# Fitting a helical minibinder to a Microviridae nonstructural protein

An exposed aromatic ring offers a binder something greasy to cover, but the polar groups around it complicate the job. Any that lose contact with water need a new hydrogen-bond partner, and nearby charges must be accommodated. This site, on a nonstructural protein from unclassified Microviridae, posed that problem with a mix of aromatic rings, aliphatic side chains and aspartates.

The target sequence, possibly one domain of the protein: MVLHGYSVFDRKALVYHAPWFAVSDGAAARSFADLATDPNTSVGRHPGDYVLFLVADWDDTAGVVVPIHPALHVVDALSLVPQRQPDFFSGTDDLTRAATNRNGKEVI

The starting minibinder, 86 residues long: SEEEEAAAKREREREAAEELLEELDELIEEAENHPQLQELLELDKELIEVYIEKVEENKLSAESLAFFIEIVRSDVEEVKEAIENQ

In silico complex, binder last:
């Protein structure tokens, strides 16, 4: 029911990329971490250039995107890049951010 | 050439997105006990279709579509885990 819109901001190009929706900041941060640890993406190659922002809410009653302006900072990609840590997401992937989710609707 | 490489990259991203649409259809059907996750995947599916069209119209960068595809893959994995744990 409650979804939130997130965007990856490229601080070098000053561009917000196409948004996606997630149930919580923690879920969005997990997806962003997948980008940040993937060497095939520019986020993974240049994590210092990318930031995750909360940019909208989805209002499922009205069927509209409600913008959040100014966008709210969620996490820097650099904070999610382990220094050669293979087990960062193993068995603990929800622990690292669940406590900071301000409106988490975690049903999974 | 650079033009040929850029066109090949766009085509690979489009093919990846189309494969993902098929996987989403299957997973949405399988996630019947997780209606909020079904709703998330339906929205992902709608946005993939919109973003493919926008890239083809030169109104969205191929990089944005590539990021979105990987985000949806992460959503797919989360839903698969939820189904396996039900």
């Amino acid at each position: 029911m409650v979804l939130h819109g997130y965007s990856v901001f490229d601080r070098k190009a000053l561009v917000y990329h196409a948004p996606w929706f997630a149930v919580s900041d923690g879920a969005a941060a997990r997806s962003f971490a997948d980008l940040a640890t993937d060497p095939n993406t520019s986020v993974g190659r240049h994590p210092g250039d990318y930031v995750l922002f909360l940019v909208a809410d989805w209002d499922d009653t009205a069927g509209v995107v409600v913008p959040i302006h100014p966008a709210l900072h969620v996490v820097d990609a650099l904070s999610l890049v382990p220094q050669r840590q293979p087990d960062f997401f193993s068995g603990t992937d929800d622990l690292t951010r669940a406590a900071t989710n301000r409106n988490g609707k975690e049903v999974i | 050439s650079e033009e040929e490489e850029a066109a090949a990259k766009r085509e690979r991203e489009r093919e990846a997105a189309e494969e993902l649409l098929e996987e989403l259809d299957e997973l949405i059907e399988e996630a019947e006990n997780h209606p909020q996750l079904q709703e998330l995947l339906e929205l992902d599916k709608e946005l993939i279709e919109v973003y493919i069209e926008k890239v083809e119209e030169n109104k969205l960068s191929a990089e944005s579509l590539a990021f979105f595809i990987e985000i949806v893959r992460s959503d797919v994995e989360e839903v698969k885990e939820a189904i396996e744990n039900q």

All structures and binding outcomes here were computed, and none was measured.

Initially, the binder's second helix laid Leu40, Leu43 and Leu47 against target Phe21. Its third helix ran past target His17, Trp20, Ser31 and Leu35. A script chose the substitutions, all in the binder. Each candidate was built on and compared with the best design so far, called the reference, and its substitutions were kept only if it became the new reference.

## p.Phe68Met and p.Asp75Glu

Together, p.Phe68Met and p.Asp75Glu were predicted to diminish binding. In the third helix, Phe68 had rested on target Trp20, while Asp75 only grazed target Phe21 and Ser31. Flexible methionine may have replaced the ring poorly, but the candidate could not be placed reliably, and neither change was isolated.

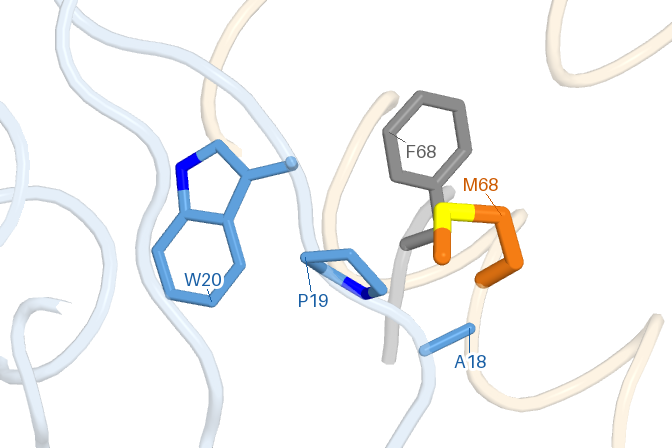
The p.Phe68Met site near target Ala18, Pro19 and Trp20, with the old side chain gray, the new one orange and target residues blue. Only one of the repeated predictions is pictured each time, with dashes for its possible hydrogen bonds; the text counts only contacts that most of the models share.

## p.Leu43Met

Predicted affinity was lower with p.Leu43Met alone. Leucine had sat against target Phe21, and the variant's binding position was uncertain. Since both side chains are hydrophobic, leucine's branched shape probably mattered.

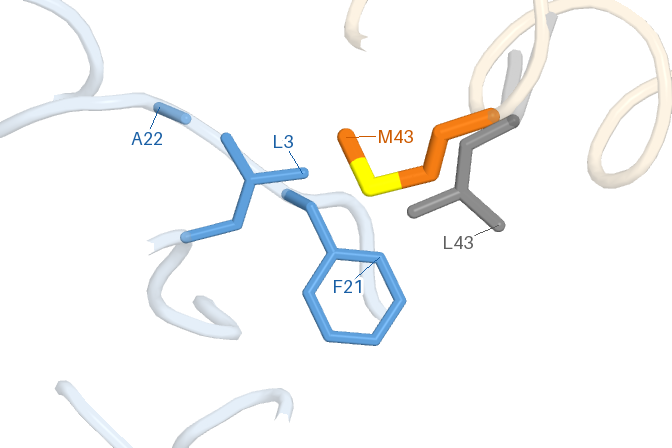
The p.Leu43Met variant laid onto the earlier design's pose, beside target Leu3, Phe21 and Ala22.

## p.Glu63Asp, p.Glu70Gly and p.Ile71Val

Computed binding went down with p.Glu63Asp, p.Glu70Gly and p.Ile71Val. Glu63 had hydrogen-bonded to target Ser42, Glu70 had touched target Leu35, and Ile71 had covered target Trp20, Ser31 and Leu35. No dependable model of the complex emerged. Shortening these side chains, and putting glycine in a helix, may have outweighed removing an acid near target Asp38.

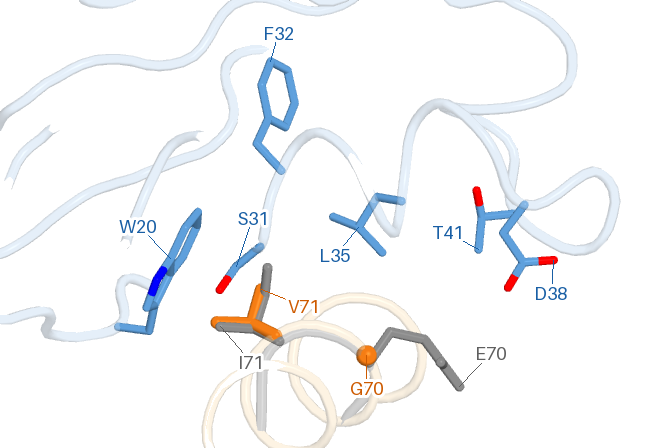
The p.Ile71Val and p.Glu70Gly sites laid onto the earlier design's pose, near target Trp20, Leu35 and Asp38.

## p.Leu60Trp and p.Phe67Asn

The predicted effect of p.Leu60Trp with p.Phe67Asn was negative. Leu60, in a binder loop, had touched target Ala18, and Phe67 had nestled among target His17, Leu35, Val43 and Tyr50. Small, polar asparagine seemed ill suited to that hydrophobic patch, though with the docking unresolved, the bulky tryptophan was also suspect.

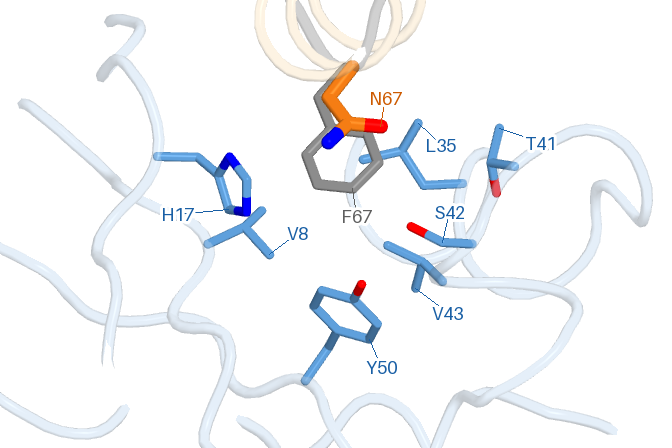
The p.Phe67Asn site laid onto the earlier design's pose, among target His17, Leu35, Val43 and Tyr50.

## p.Leu40Glu and p.Tyr51Leu

Pairing p.Leu40Glu with p.Tyr51Leu gave weaker predicted binding. Leu40 had met target Phe21, while Tyr51 had leaned on target Ala18 and hydrogen-bonded to the backbone of target Pro19. The new arrangement was unclear, but a charge beside the ring or the missing hydroxyl could each have been costly.

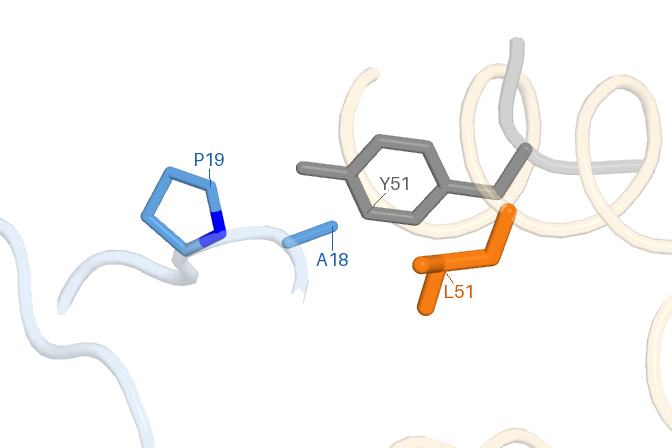
The p.Tyr51Leu site beside target Ala18 and Pro19.

## p.Asp44Asn, p.Ser74Ile and p.Glu78His

The combination of p.Asp44Asn, p.Ser74Ile and p.Glu78His was predicted to boost binding, and it became the reference. Asp44 had lacked a steady partner, whereas Asn44, whose amide can donate hydrogen bonds, lay against target Phe21 and bonded to its backbone. Ile74 exchanged serine's hydrogen bonds to target Ser31 and Asp34 for packing against both and target Leu35. Glu78 had only brushed target Arg30, but His78 hydrogen-bonded to it and to Asp34. Any of these could have contributed, and binder Glu63 meanwhile lost its bond to target Ser42.

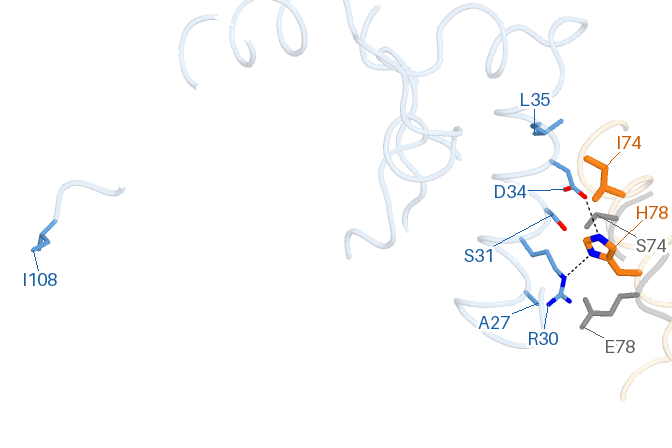
The p.Ser74Ile and p.Glu78His sites near target Arg30, Ser31, Asp34 and Leu35.

## p.Asn44Trp, p.Glu70Val and p.Ile74Asn

With p.Asn44Trp, p.Glu70Val and p.Ile74Asn, predicted affinity was far lower, and the binder had no convincing placement. The changes removed the amide that bonded to the backbone of target Phe21 and the isoleucine that reached target Leu35. Those losses seemed likelier causes than replacing Glu70, which had hardly engaged the target.

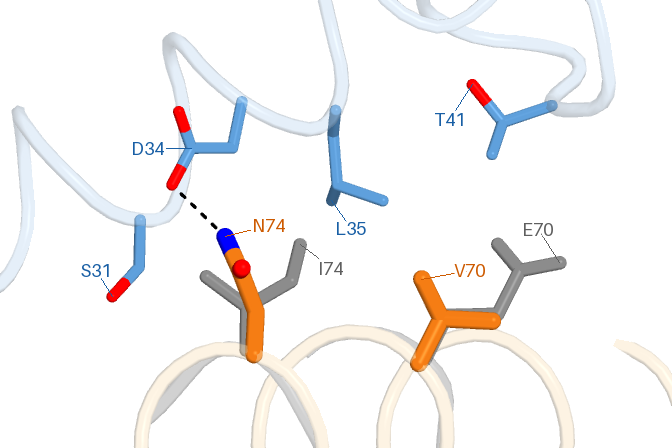
The p.Ile74Asn and p.Glu70Val sites near target Ser31, Asp34, Leu35 and Thr41.

## p.Glu18Lys and p.Glu39Tyr

Computed binding went up with p.Glu18Lys and p.Glu39Tyr, and both were carried forward. Position 18, in the first helix, had no steady target contact before or after. Glu39 had touched target Leu3 and hydrogen-bonded to target Trp58, but carried its negative charge close to target Asp60. Tyr39 kept those contacts and packed against Trp58 and Asp60 too. Replacing repulsion with a neutral ring was a plausible explanation, although neither substitution was tested alone. Elsewhere, binder Asp75 gained hydrogen bonds to target Trp20 and Ser31.

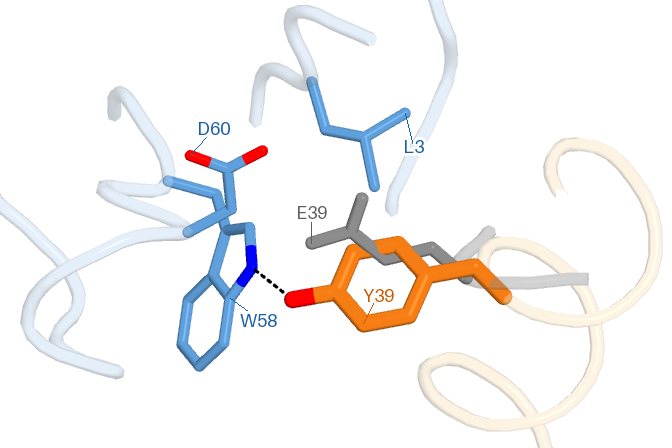
The p.Glu39Tyr site beside target Leu3, Trp58 and Asp60.

## p.Tyr39Met, p.Ile71His and p.Val72Ile

Introducing p.Tyr39Met, p.Ile71His and p.Val72Ile had a strongly negative predicted effect. Met39 kept tyrosine's packing partners but lost the hydrogen bond to target Trp58. His71 added contact with target Phe32 and a bond to target Ser31, and Ile72 settled against target Trp20. Binder Phe67, however, lost touch with target Tyr50. The added contacts did not compensate, perhaps because polar histidine was costly to bury between target Trp20 and Leu35.

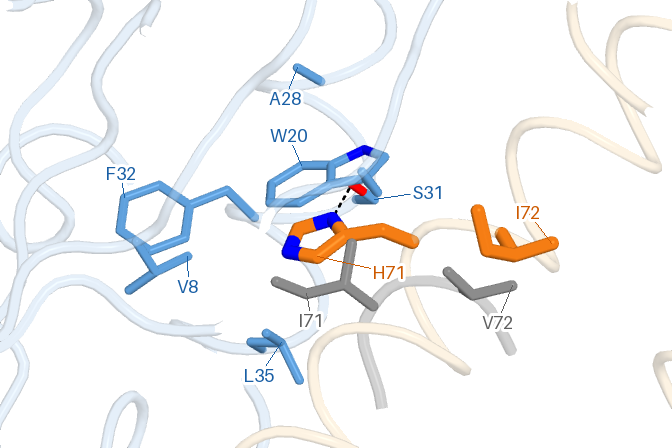
The p.Ile71His and p.Val72Ile sites near target Trp20, Ser31, Phe32 and Leu35.

## p.Glu63Thr, p.Ser64His and p.His78Tyr

Predicted binding was much weaker after p.Glu63Thr, p.Ser64His and p.His78Tyr. Threonine removed an acid near target Asp10, but the other changes replaced Ser64, hydrogen-bonded to target His17, and His78, bonded to target Asp34. Larger rings may have disrupted those pairings, though the model was too uncertain to show it.

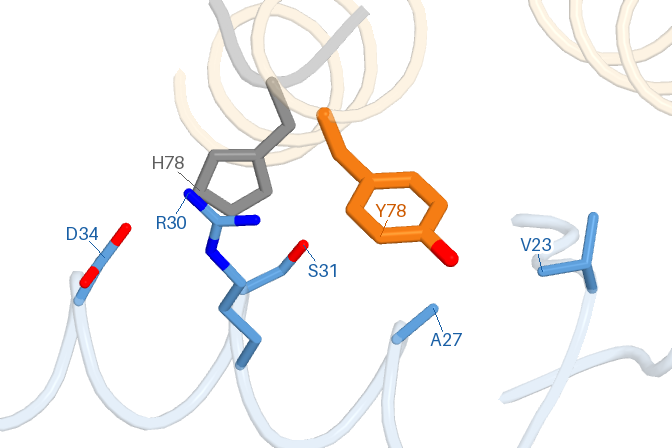
The p.His78Tyr site near target Arg30, Ser31 and Asp34.

## p.Leu40Arg, p.Leu43Ile and p.Phe67Tyr

A candidate bearing p.Leu40Arg, p.Leu43Ile and p.Phe67Tyr was predicted to diminish binding sharply. The leucines had together covered target Leu3, Phe21 and Trp58, and Phe67 had met target His17, Val43 and Tyr50. An added charge, altered branching or an extra hydroxyl could each have upset this packing, and no reliable geometry distinguished them.

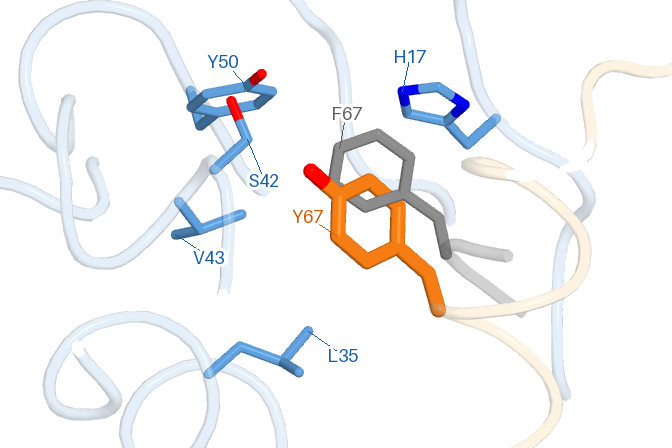
The p.Phe67Tyr site among target His17, Val43 and Tyr50.

## p.Ser64Tyr

On its own, p.Ser64Tyr sent computed binding steeply down. Tyrosine still touched target His17 and reached target Val15, but serine's hydrogen bond to His17 disappeared. Binder Leu60 and Glu63 also lost their packing on target Ala18 and His17, respectively. Despite new contacts elsewhere, this suggested that the spot suited a small hydrogen-bonding side chain.

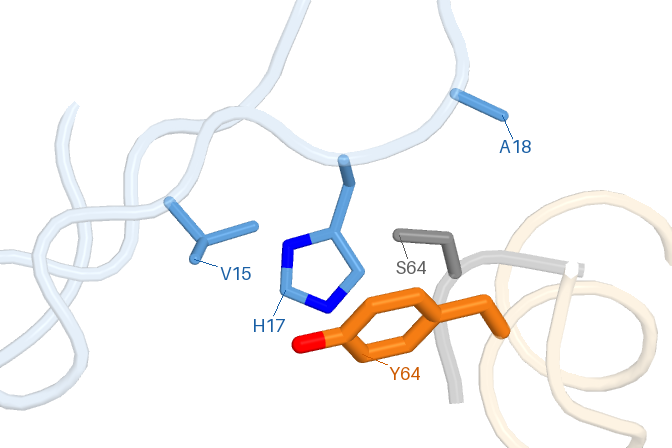
The p.Ser64Tyr site beside target Val15, His17 and Ala18.

## p.Val72Ala

For p.Val72Ala, predicted affinity was lower. Valine had only skimmed target Trp20, and alanine had no steady target contact. Nearby, binder Ile71 gained contact with target Ser31 while His78 lost it. These small shifts did not clearly explain the result.

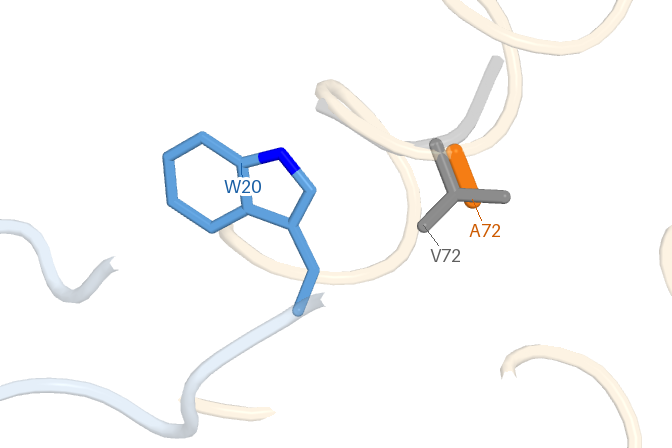
The p.Val72Ala site next to target Trp20.

## p.Ile74Asn

Tested alone, p.Ile74Asn had a negative predicted effect. Asparagine stayed against target Ser31 and Asp34 but no longer reached target Leu35, and binder Asp75 lost its hydrogen bonds to target Trp20 and Ser31. The starting serine had also missed Leu35, supporting the inference that nonpolar contact with it was useful.

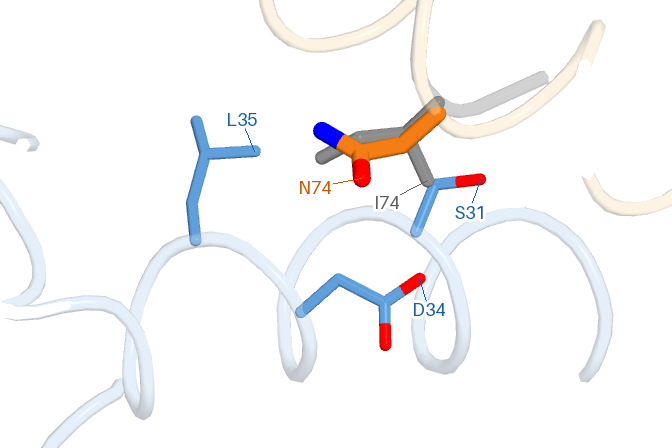
The p.Ile74Asn site facing target Ser31, Asp34 and Leu35.

## p.Leu40Phe, p.Ser64Gln and p.Phe68Met

Combining p.Leu40Phe, p.Ser64Gln and p.Phe68Met left predicted binding far weaker, with no trustworthy view of the interface. Leu40 had fitted against target Leu3 and Phe21, Ser64 had bonded to target His17, and Phe68 had covered target Pro19 and Trp20. Each replacement kept the broad polarity but changed the shape, hinting that fit mattered at one or more of these sites.

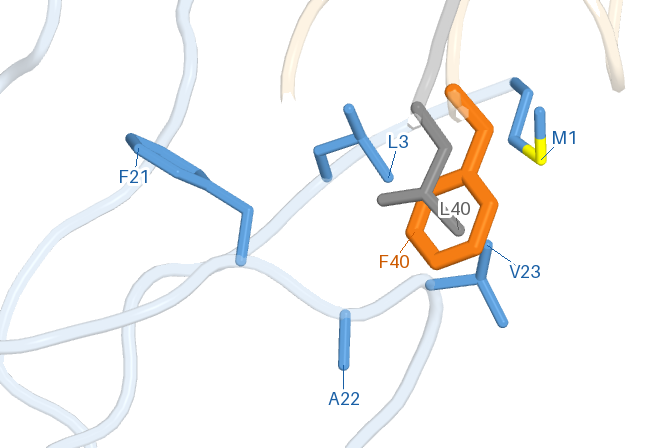
The p.Leu40Phe site near target Leu3, Phe21 and Ala22.

## p.Asp75Gln

Predicted affinity was higher with p.Asp75Gln, which became the reference. Aspartate's hydrogen bonds to target Trp20 and Ser31 gave way to one between glutamine and the backbone of target Phe21, and binder Leu40 regained contact with target Ala22. Glutamine probably helped by pairing extra reach with a neutral amide that can donate a hydrogen bond. The equally long glutamate, tried earlier alongside another substitution, lacked that donor.

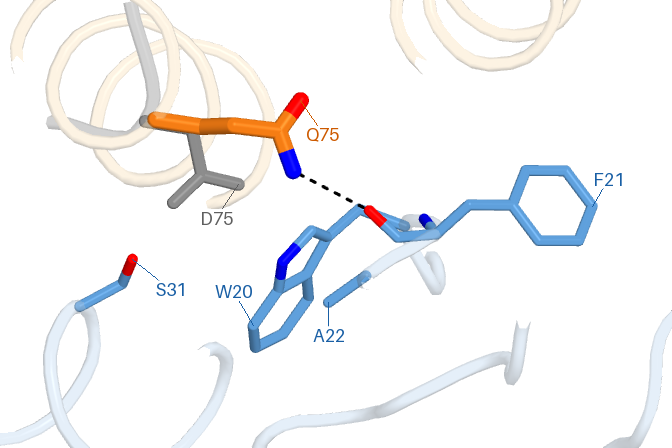
The p.Asp75Gln site near target Trp20, Phe21 and Ser31.

## p.Gln36Glu and p.His78Gln

Computed binding went down when p.Gln36Glu accompanied p.His78Gln. Position 36 touched target Met1 either way. Gln78, however, made only glancing contacts and lost histidine's hydrogen bonds to target Arg30 and Asp34. That looked the likelier cause, although the new charge at position 36 could not be excluded.

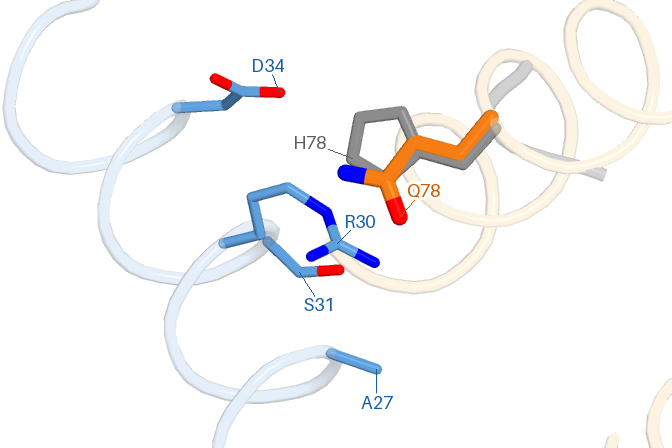
The p.His78Gln site near target Ala27, Arg30, Ser31 and Asp34.

## p.Leu43Asn, p.Ile71Val and p.His78Gln

The set p.Leu43Asn, p.Ile71Val and p.His78Gln was predicted to diminish binding. Asn43 kept target Leu3 and Phe21 but lost Trp58, Val71 kept target Trp20 but lost Leu35, and Gln78 again formed neither of histidine's bonds. Extra packing by binder Leu40 and Leu47 apparently did not make up for the thinner coverage.

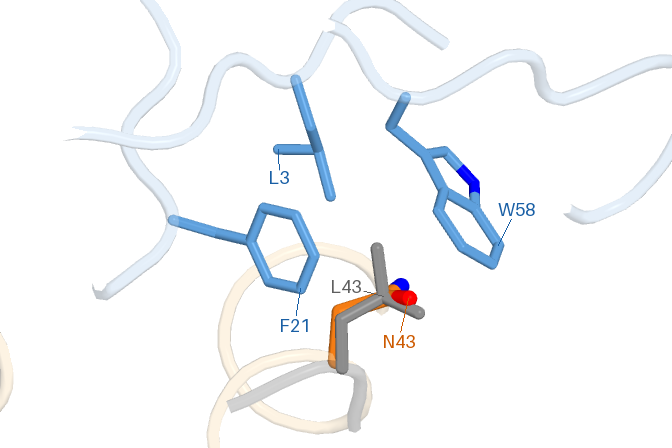
The p.Leu43Asn site beside target Leu3, Phe21 and Trp58.

## p.His78Asp

With p.His78Asp, predicted binding was weaker. Aspartate formed a salt bridge with target Arg30, but gave up histidine's packing on that residue and its hydrogen bond to target Asp34. Histidine's advantage seemed to lie in serving both of these oppositely charged neighbors, which an acid could not readily do.

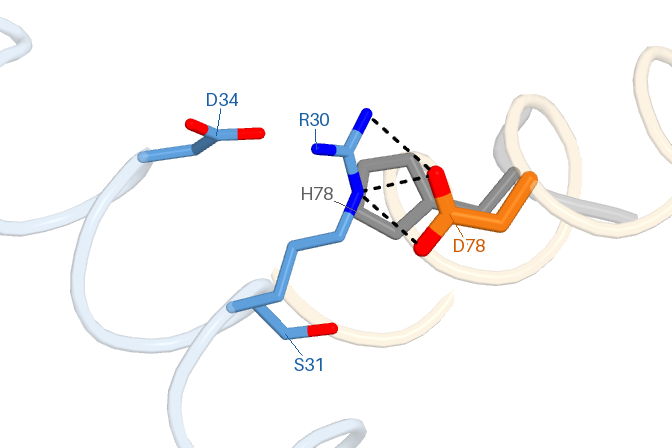
The p.His78Asp site near target Arg30, Ser31 and Asp34.

## The final design

The best design overall was the p.Asp75Gln candidate: SEEEEAAAKREREREAAKELLEELDELIEEAENHPQLQYLLELNKELIEVYIEKVEENKLSAESLAFFIEIVRIQVEHVKEAIENQ

It also carried p.Glu18Lys, p.Glu39Tyr, p.Asp44Asn, p.Ser74Ile and p.Glu78His. Its predicted binding was far stronger than that of the starting design, and its interface was modelled with confidence.

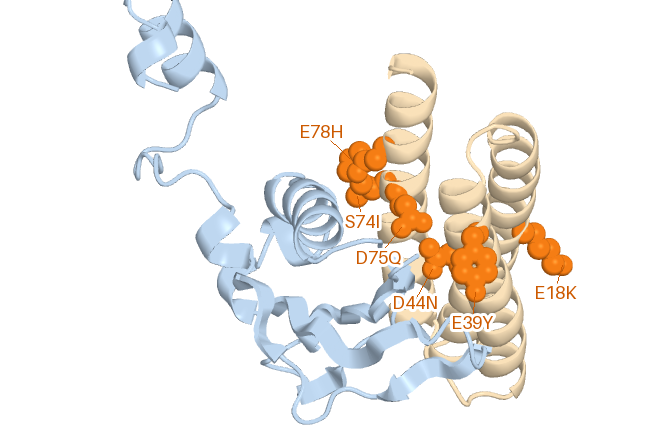
The whole final complex, with the target pale blue, the binder pale orange and side chains that differ from the start as orange spheres.

## What this target wanted from a binder

The predictions favored a closely fitted hydrophobic core. Binder Leu40, Leu43 and Leu47 covered target Phe21, while Phe68 and Ile71 covered target Trp20. Phe67 met target His17, Val43 and Tyr50, and Ile71 and Ile74 reached target Leu35. Leu60 and Tyr51 rested on target Ala18.

Around that core, they favored neutral hydrogen-bonding side chains: amides at binder positions 44 and 75 for the backbone of target Phe21, tyrosines at 39 and 51 for target Trp58 and the Pro19 backbone, a small serine at 64 for target His17, and histidine at 78 for target Arg30 and Asp34. Single substitutions directly supported Leu43, Ser64, Val72, Ile74, Gln75 and His78, while the other preferences rested on grouped changes or modelled contacts.

The predictions argued against bulk at position 64, trimming Val72, acids at 75 and 78 and, less directly, an acid facing target Asp60. Polar replacements in the core were also disfavored, and even a swap as mild as leucine to methionine at position 43 lowered predicted affinity.